# Interface variants of a minibinder against the RNA-binding protein Hfq

Target, Hfq: MAKGQSLQDPFLNTLRRERIPVSIYLVNGIKLQGYIESFDQFVILLKNSISQMIYKHAISTVVPNHTNNQEHNQSQYNNNNACISKP

Starting binder, 91 residues: SIIIWYDKNGNPLPIIPLVDDDGNQIWLILPKSILLKVLAEIEAGSDDGPHLRYLFRALMVLYEGDERKARKMLRRMKRQIKKAVRILENQ

Predicted structure:
Amino acid sequence: MAKGQSLQDPFLNTLRRERIPVSIYLVNGIKLQGYIESFDQFVILLKNSISQMIYKHAISTVVPNHTNNQEHNQSQYNNNNACISKP
Amino acid sequence: SIIIWYDKNGNPLPIIPLVDDDGNQIWLILPKSILLKVLAEIEAGSDDGPHLRYLFRALMVLYEGDERKARKMLRRMKRQIKKAVRILENQ
């Protein structure tokens, strides 16, 4: 049961459930890529060839992988929160 | 080996790489403020602290419910967290 989750939980849950590839930008500008395997109140588990357990406090932006090289028709779920920004 | 990156405000962002017994690579990425909170939970001897519990839950997902693997990796994370704090204190 997902009690106490932030306003961004539906966005993250959609990315996880639909296995949409994402870019996660850390607060130091580093870009990590993969699929969201799971998340809770503070932690996101991002998977590709390695598993990355990332505290949300280290994250600047979570972007669905639809920049320059990919297209997705589900951008309507983006909102104006700290976990989402558009270039 | 532990890597210390810095955010644009100059705050350390440690990246702690780990490898499990199957050779899978795991990166733990947390800002210094969280690292210190996790250390406080470790020193209190409580696996029921909120940050250790979040880490354990994530490990249980990663290991598909294999509690022995998850607990073994949690112990490795605790050791590496202590090491990361020592590195940050020497800077």

The site centres on a strand of Hfq running from Ser51 to Tyr55. The binder's third strand pairs with it through backbone hydrogen bonds, while the binder's second helix lies across target Phe42, Leu45, Met53 and Tyr55. The binder's first two strands meet target Leu26, Val27, Asn28 and Ile30.

All structures and outcomes here come from computed models of the complex, not from measurement. Each mutant is compared with the parent, the best design so far.

## Valine 61 to leucine

Binder Val61, on the second helix, only grazes target Glu37, Ser38 and Leu45. With leucine, the modelled interface deteriorates sharply. The binder cannot be placed reliably, so crowding by the longer side chain is only a possible cause.

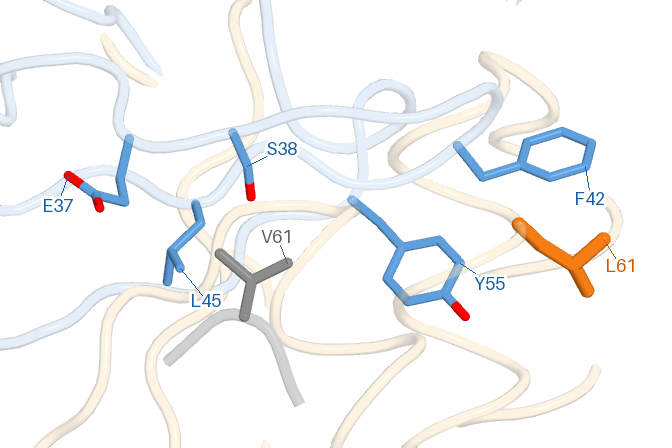
Valine 61 to leucine, overlaid on the parent's pose, with the old side chain gray, the new one orange and target residues, including Glu37, Ser38 and Leu45, blue. Dashes in these pictures mark polar contacts in a single prediction; the text counts only contacts that most of the models share.

## Tyrosine 54 to methionine

On the same helix, binder Tyr54 hydrogen-bonds to target Gln41 and rests against target Phe42. The predicted effect is strongly negative, and no dependable pose emerges. Losing both ring and hydroxyl, with nothing to compensate, probably matters.

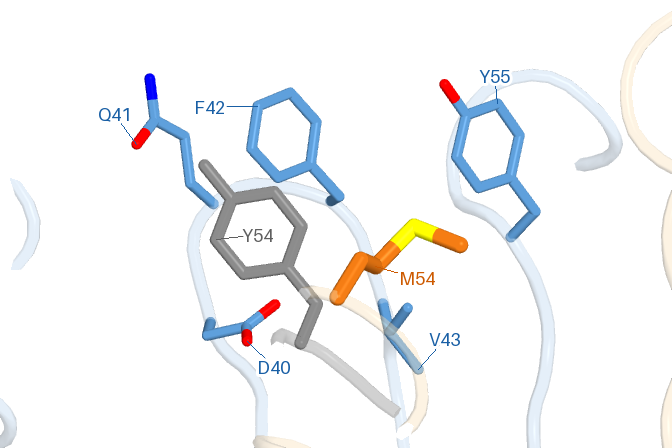
Tyrosine 54 to methionine, beside target Gln41 and Phe42.

## Isoleucine 29 to methionine

Binder Ile29 pairs its backbone with target Met53 and Tyr55 and sets its side chain against target Leu26 and Ile54. By the model, the mutant is far less likely to bind. Its placement is uncertain, but hydrophobicity alone seems insufficient: isoleucine's β-branched shape may also support the strand.

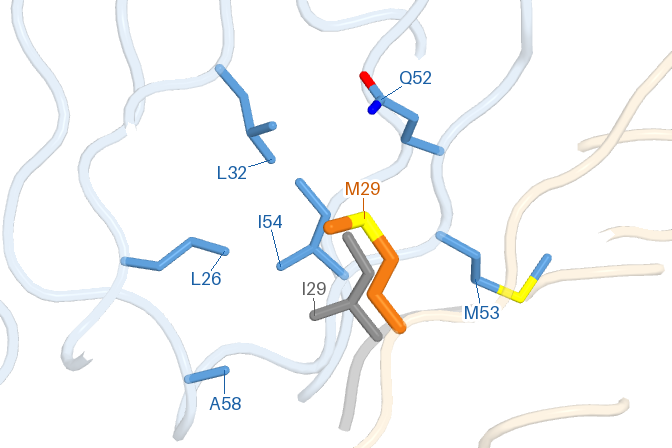
Isoleucine 29 to methionine, near target Leu26 and Ile54.

## Isoleucine 29 to glutamine, isoleucine 34 to lysine, tyrosine 54 to glutamate

In the parent, Ile29 touches target Leu26 and Ile54, Ile34 meets target Tyr55 and His57, and Tyr54 engages target Gln41 and Phe42. The combined predicted effect is large and negative, leaving no trustworthy pose. Lost nonpolar packing is a plausible cause, though the edits' shares cannot be separated.

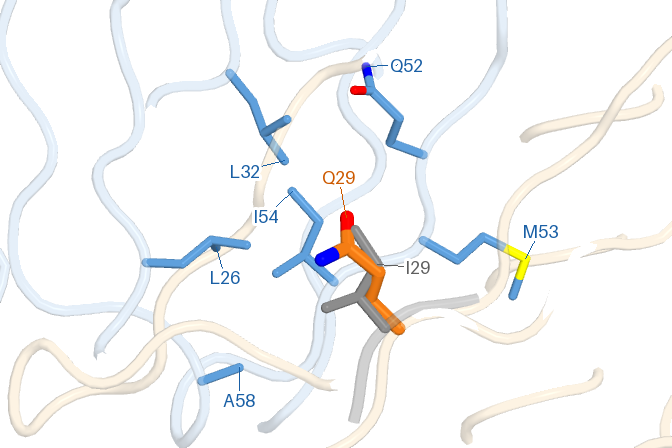
Isoleucine 29 to glutamine, overlaid on the parent's pose, with target Leu26 and Ile54.

## Tyrosine 54 to arginine

A long, positively charged side chain replaces the binder ring that contacts target Gln41 and Phe42. The modelled interface deteriorates greatly, and new contacts cannot be assigned. Like methionine, arginine alone apparently cannot make up for the tyrosine.

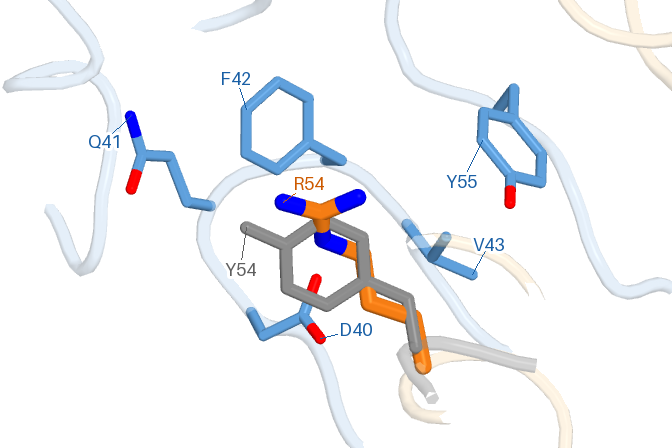
Tyrosine 54 to arginine, with target Asp40, Gln41 and Phe42.

## Leucine 28 to valine

Binder Leu28, on the pairing strand, lightly brushes target Met53. The prediction is essentially unchanged, and leucine stays. Valine keeps that marginal contact, while binder Ile26 gains one with target Ser51. So light a touch probably discriminates little between these side chains.

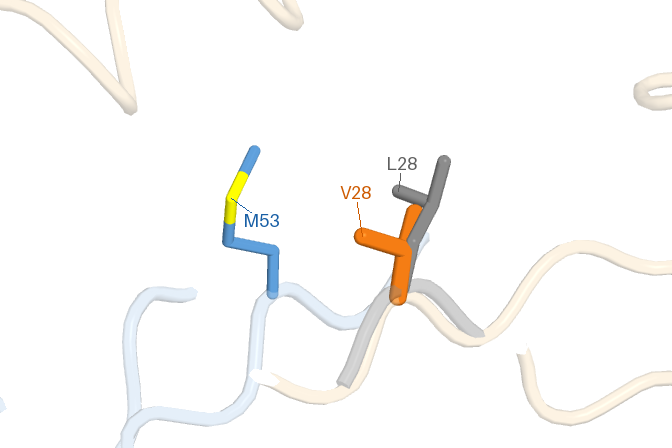
Leucine 28 to valine, beside target Met53.

## Isoleucine 29 to lysine, tyrosine 54 to histidine, alanine 58 to arginine

Binder Ile29 lies against target Leu26 and Ile54, binder Tyr54 meets target Gln41 and Phe42, and binder Ala58 just reaches target Val43, Leu45 and Met53. This mutant is much less likely to bind, by the model, and has no credible pose. A charge in the nonpolar surroundings of position 29 could be costly, but no single edit can be blamed.

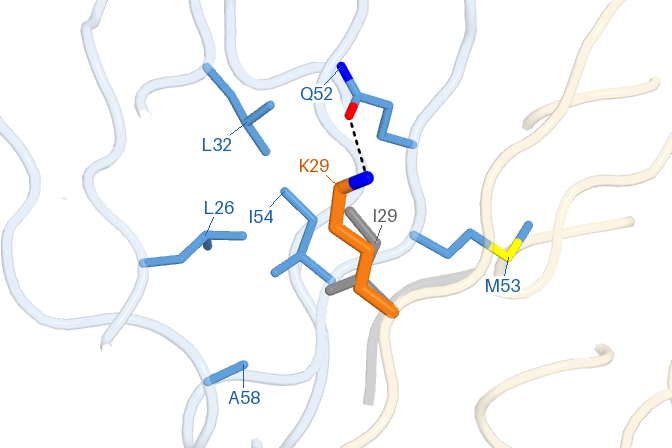
Isoleucine 29 to lysine, near target Leu26, Leu32 and Ile54.

## Aspartate 7 to proline

Binder Asp7, on the first strand, touches target Val27 and Asn28. The predicted effect is neutral, so the parent stands. Proline contacts only target Asn28, suggesting that the carboxylate is dispensable here.

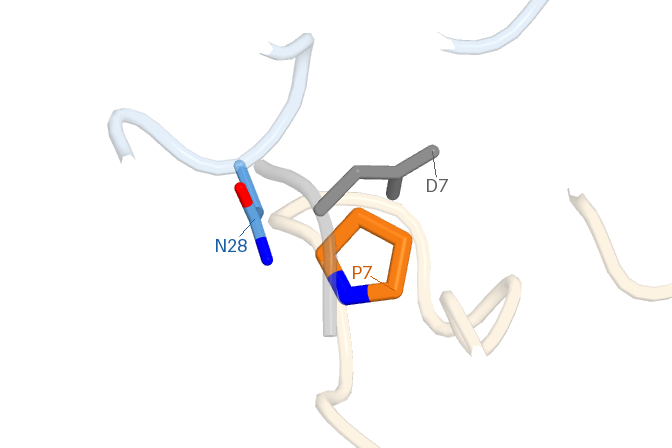
Aspartate 7 to proline, by target Asn28, with the parent overlaid on the new pose.

## Leucine 59 to valine

From the second helix, binder Leu59 leans on target Met53. The modelled interface deteriorates with valine. The Met53 contact survives, while binder Leu62 shifts from target Leu45 to Met53. Shorter and less suited to a helix, valine may alter how this helix sits.

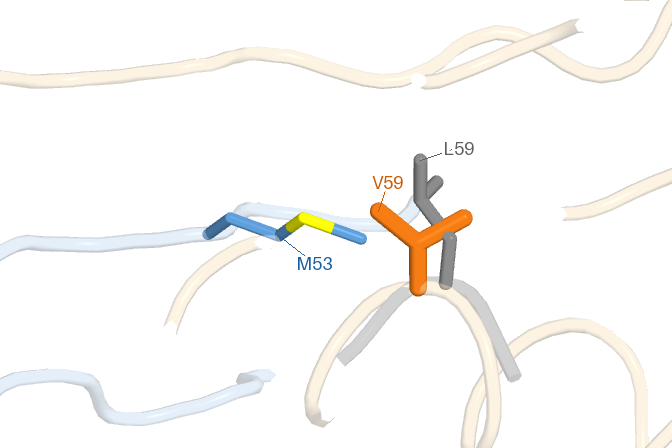
Leucine 59 to valine, against target Met53.

## Aspartate 7 to glycine

This edit removes the binder side chain beside target Val27 and Asn28. The modelled interface holds level, and the edit is not kept. Glycine scarcely reaches target Asn28, and binder Ile29 loses contact with target Leu26. As with proline, the side chain at position 7 seems to matter little.

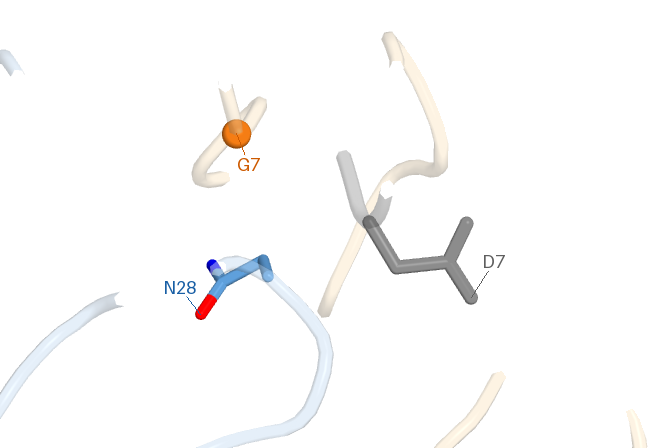
Aspartate 7 to glycine, by target Asn28, with the parent overlaid on the new pose.

## Tryptophan 5 to aspartate

Binder Trp5, on the first strand, lies against target Asn28 and Ile30. The modelled interface improves greatly, and this mutant becomes the parent. Asp5 stays against target Asn28 and now hydrogen-bonds to it, although binder Asp7 loses that residue and binder Leu62 loses target Leu45. A small hydrogen-bond acceptor probably suits the target's amide better than a bulky indole does.

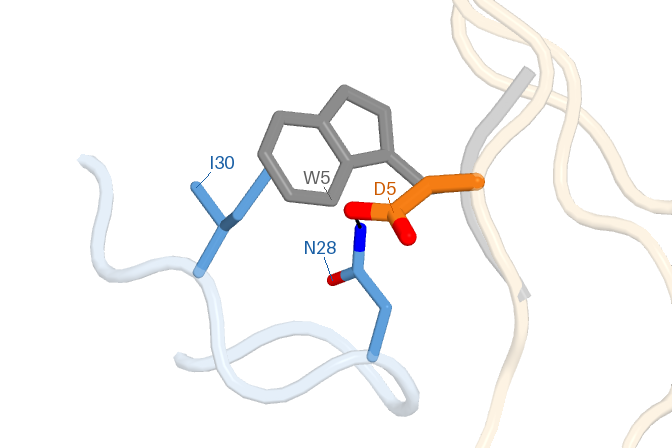
Tryptophan 5 to aspartate, near target Asn28 and Ile30, with the earlier binder overlaid on the new pose.

## Aspartate 5 to asparagine

An amide replaces the binder carboxylate that bonds to target Asn28. The predicted effect is negative, so Asp5 remains. Asn5 touches target Ile30 instead and lacks the hydrogen bond. Because the two side chains are similar in size, the carboxylate's strength as an acceptor is the likely difference.

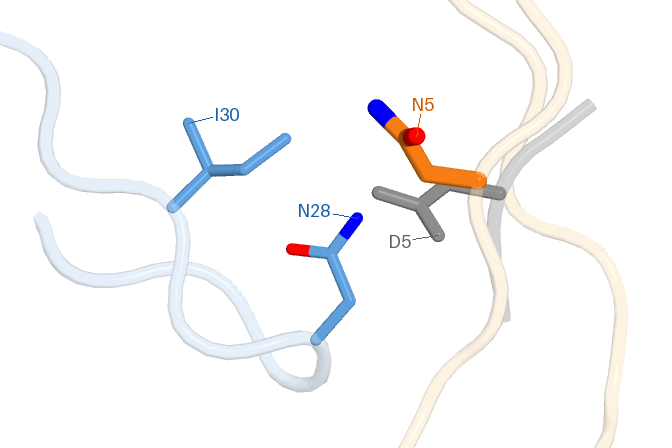
Aspartate 5 to asparagine, with target Asn28 and Ile30.

## Tryptophan 27 to glutamine

Binder Trp27 covers target Ile50 and Gln52, its backbone paired with target Ser51 and Met53. By the model, the mutant is more likely to bind, and it becomes the parent. Gln27 retains the pairing and the Ile50 contact and hydrogen-bonds to target Gln52, while binder Tyr54 adds packing against target Gln41. Matching amide with amide across the strands may explain the gain.

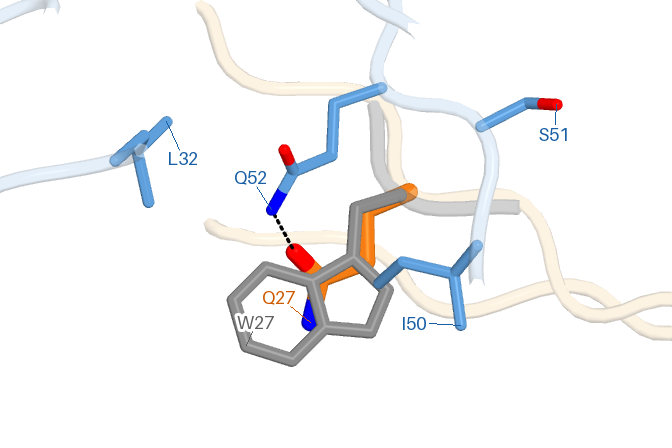
Tryptophan 27 to glutamine, beside target Ile50 and Gln52.

## Leucine 62 to isoleucine

In this parent, Leu62 contacts target Lys47 and Ser51. Isoleucine makes no appreciable difference to the prediction and is not carried forward. It touches target Leu45, Ser51 and Met53, apparently an even trade in packing.

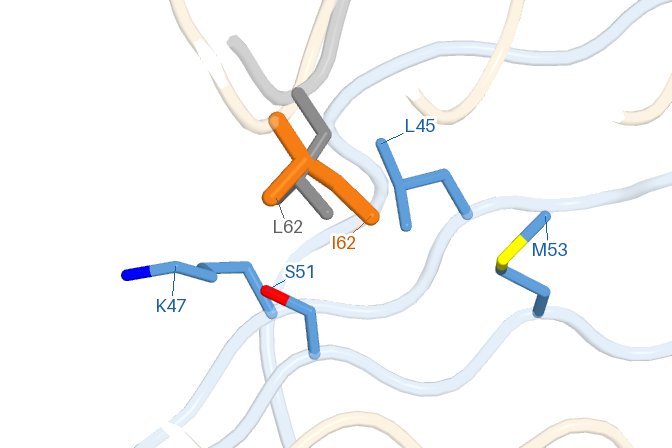
Leucine 62 to isoleucine, among target Leu45, Lys47, Ser51 and Met53.

## Proline 50 to valine, tyrosine 54 to serine, alanine 58 to arginine

Along the binder's second helix, Pro50 has no consistent target contact, Tyr54 meets target Asp40, Gln41 and Phe42, and Ala58 skims target Leu45 and Met53. The predicted effect is positive, and all three edits pass into the parent.

Val50 now rests on target Phe42, and Ser54 hydrogen-bonds to target Asp40. Arg58 forms a salt bridge with that aspartate, hydrogen-bonds to target Ser38 and lies along target Phe39, Val43 and Met53. Binder Leu13 loses target Leu26. Serine may make room for arginine while valine takes over at Phe42, which would explain why tyrosine is replaceable here. No edit is isolated, however, and the earlier mutants at positions 54 and 58 had a different parent.

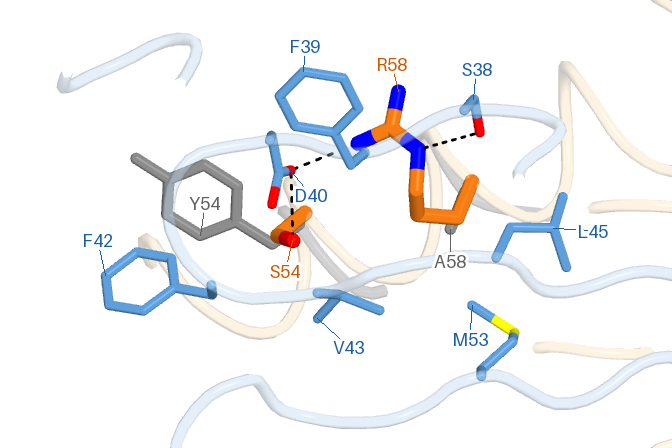
Alanine 58 to arginine and tyrosine 54 to serine, with target Ser38, Asp40 and Phe42.

## Glutamine 27 to isoleucine

Binder Gln27 touches target Ile50 and hydrogen-bonds to target Gln52. The mutant is about as likely to bind, by the model, and glutamine stays. Ile27 keeps the backbone pairing and packs against Gln52, while binder Leu55 loses target Met53. The side-chain hydrogen bond thus looks optional; being smaller than tryptophan may matter more.

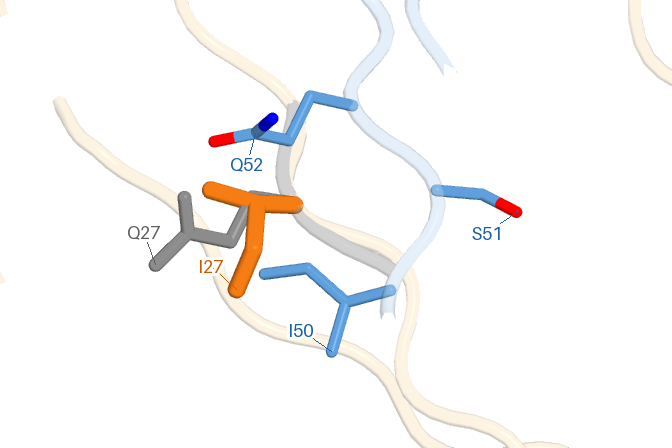
Glutamine 27 to isoleucine, beside target Ile50, Ser51 and Gln52.

## Phenylalanine 56 to glutamate

Binder Phe56, on the second helix, makes no lasting contact with Hfq. The predicted effect is negligible, and the parent is retained. Glutamate makes none either, which probably explains the tolerance.

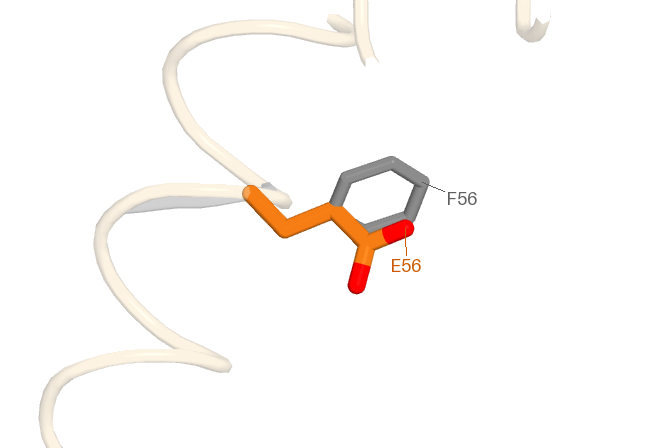
Phenylalanine 56 to glutamate, with the parent overlaid on the new pose and no target residue close enough to draw.

## Isoleucine 34 to threonine

Binder Ile34, on the first helix, sits against target Tyr55 and His57. The modelled interface neither improves nor deteriorates, so isoleucine remains. Threonine keeps only the Tyr55 contact; binder Leu13 gains target Val27, and binder Leu55 loses target Met53. Threonine's similar branching may preserve enough packing.

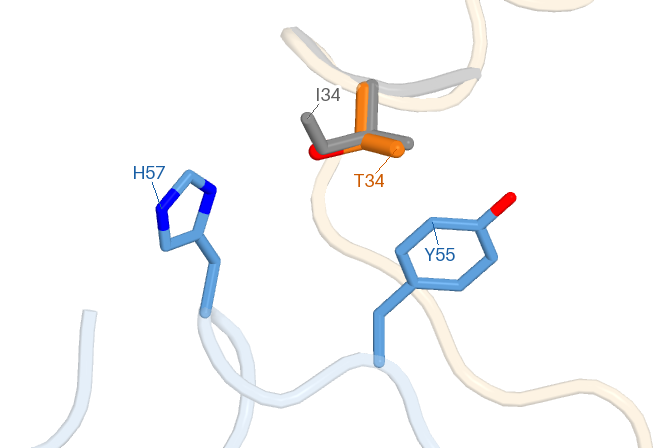
Isoleucine 34 to threonine, near target Tyr55 and His57.

## The highest-ranked design

The best design carries Asp5, Gln27, Val50, Ser54 and Arg58. Its interface is predicted with confidence, and by the model it is far more likely to bind than the starting binder.

Final sequence: SIIIDYDKNGNPLPIIPLVDDDGNQIQLILPKSILLKVLAEIEAGSDDGVHLRSLFRRLMVLYEGDERKARKMLRRMKRQIKKAVRILENQ

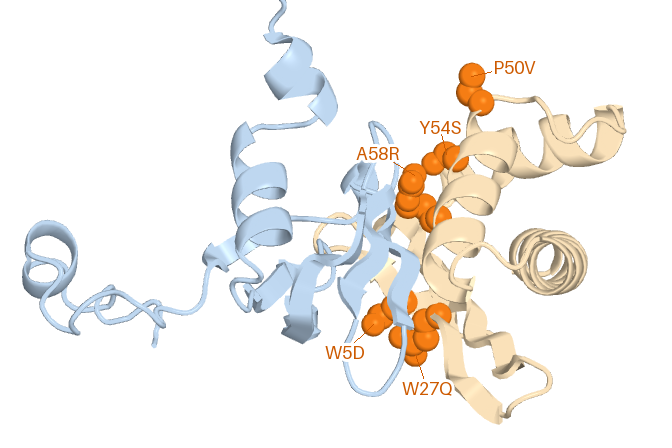
The final complex, with Hfq pale blue, the binder pale orange and side chains that differ from the start as orange spheres.

## What Hfq wants from a binder

The predictions favor a strand whose residues 25, 27 and 29 pair with the backbone of target Ser51, Met53 and Tyr55. On that strand, they prefer isoleucine at 29, against target Leu26 and Ile54, and glutamine or isoleucine at 27. At binder position 5, they favor aspartate, bonded to target Asn28.

In the preferred second helix, His51, Leu55 and Leu59 cover target Tyr55 and Met53. Binder Val50, Ser54 and Arg58 are favored as a set, offering a nonpolar contact to target Phe42 and polar and positive partners to target Asp40. Binder positions 7, 28, 56 and 62 tolerate the substitutions tried, and 34 accepts threonine.

The predictions argue against methionine at binder position 29, leucine at 61, valine at 59, tryptophan or asparagine at 5, and tryptophan at 27. They also disfavor giving up binder Tyr54 without supplying other contacts to the target loop from Asp40 to Phe42.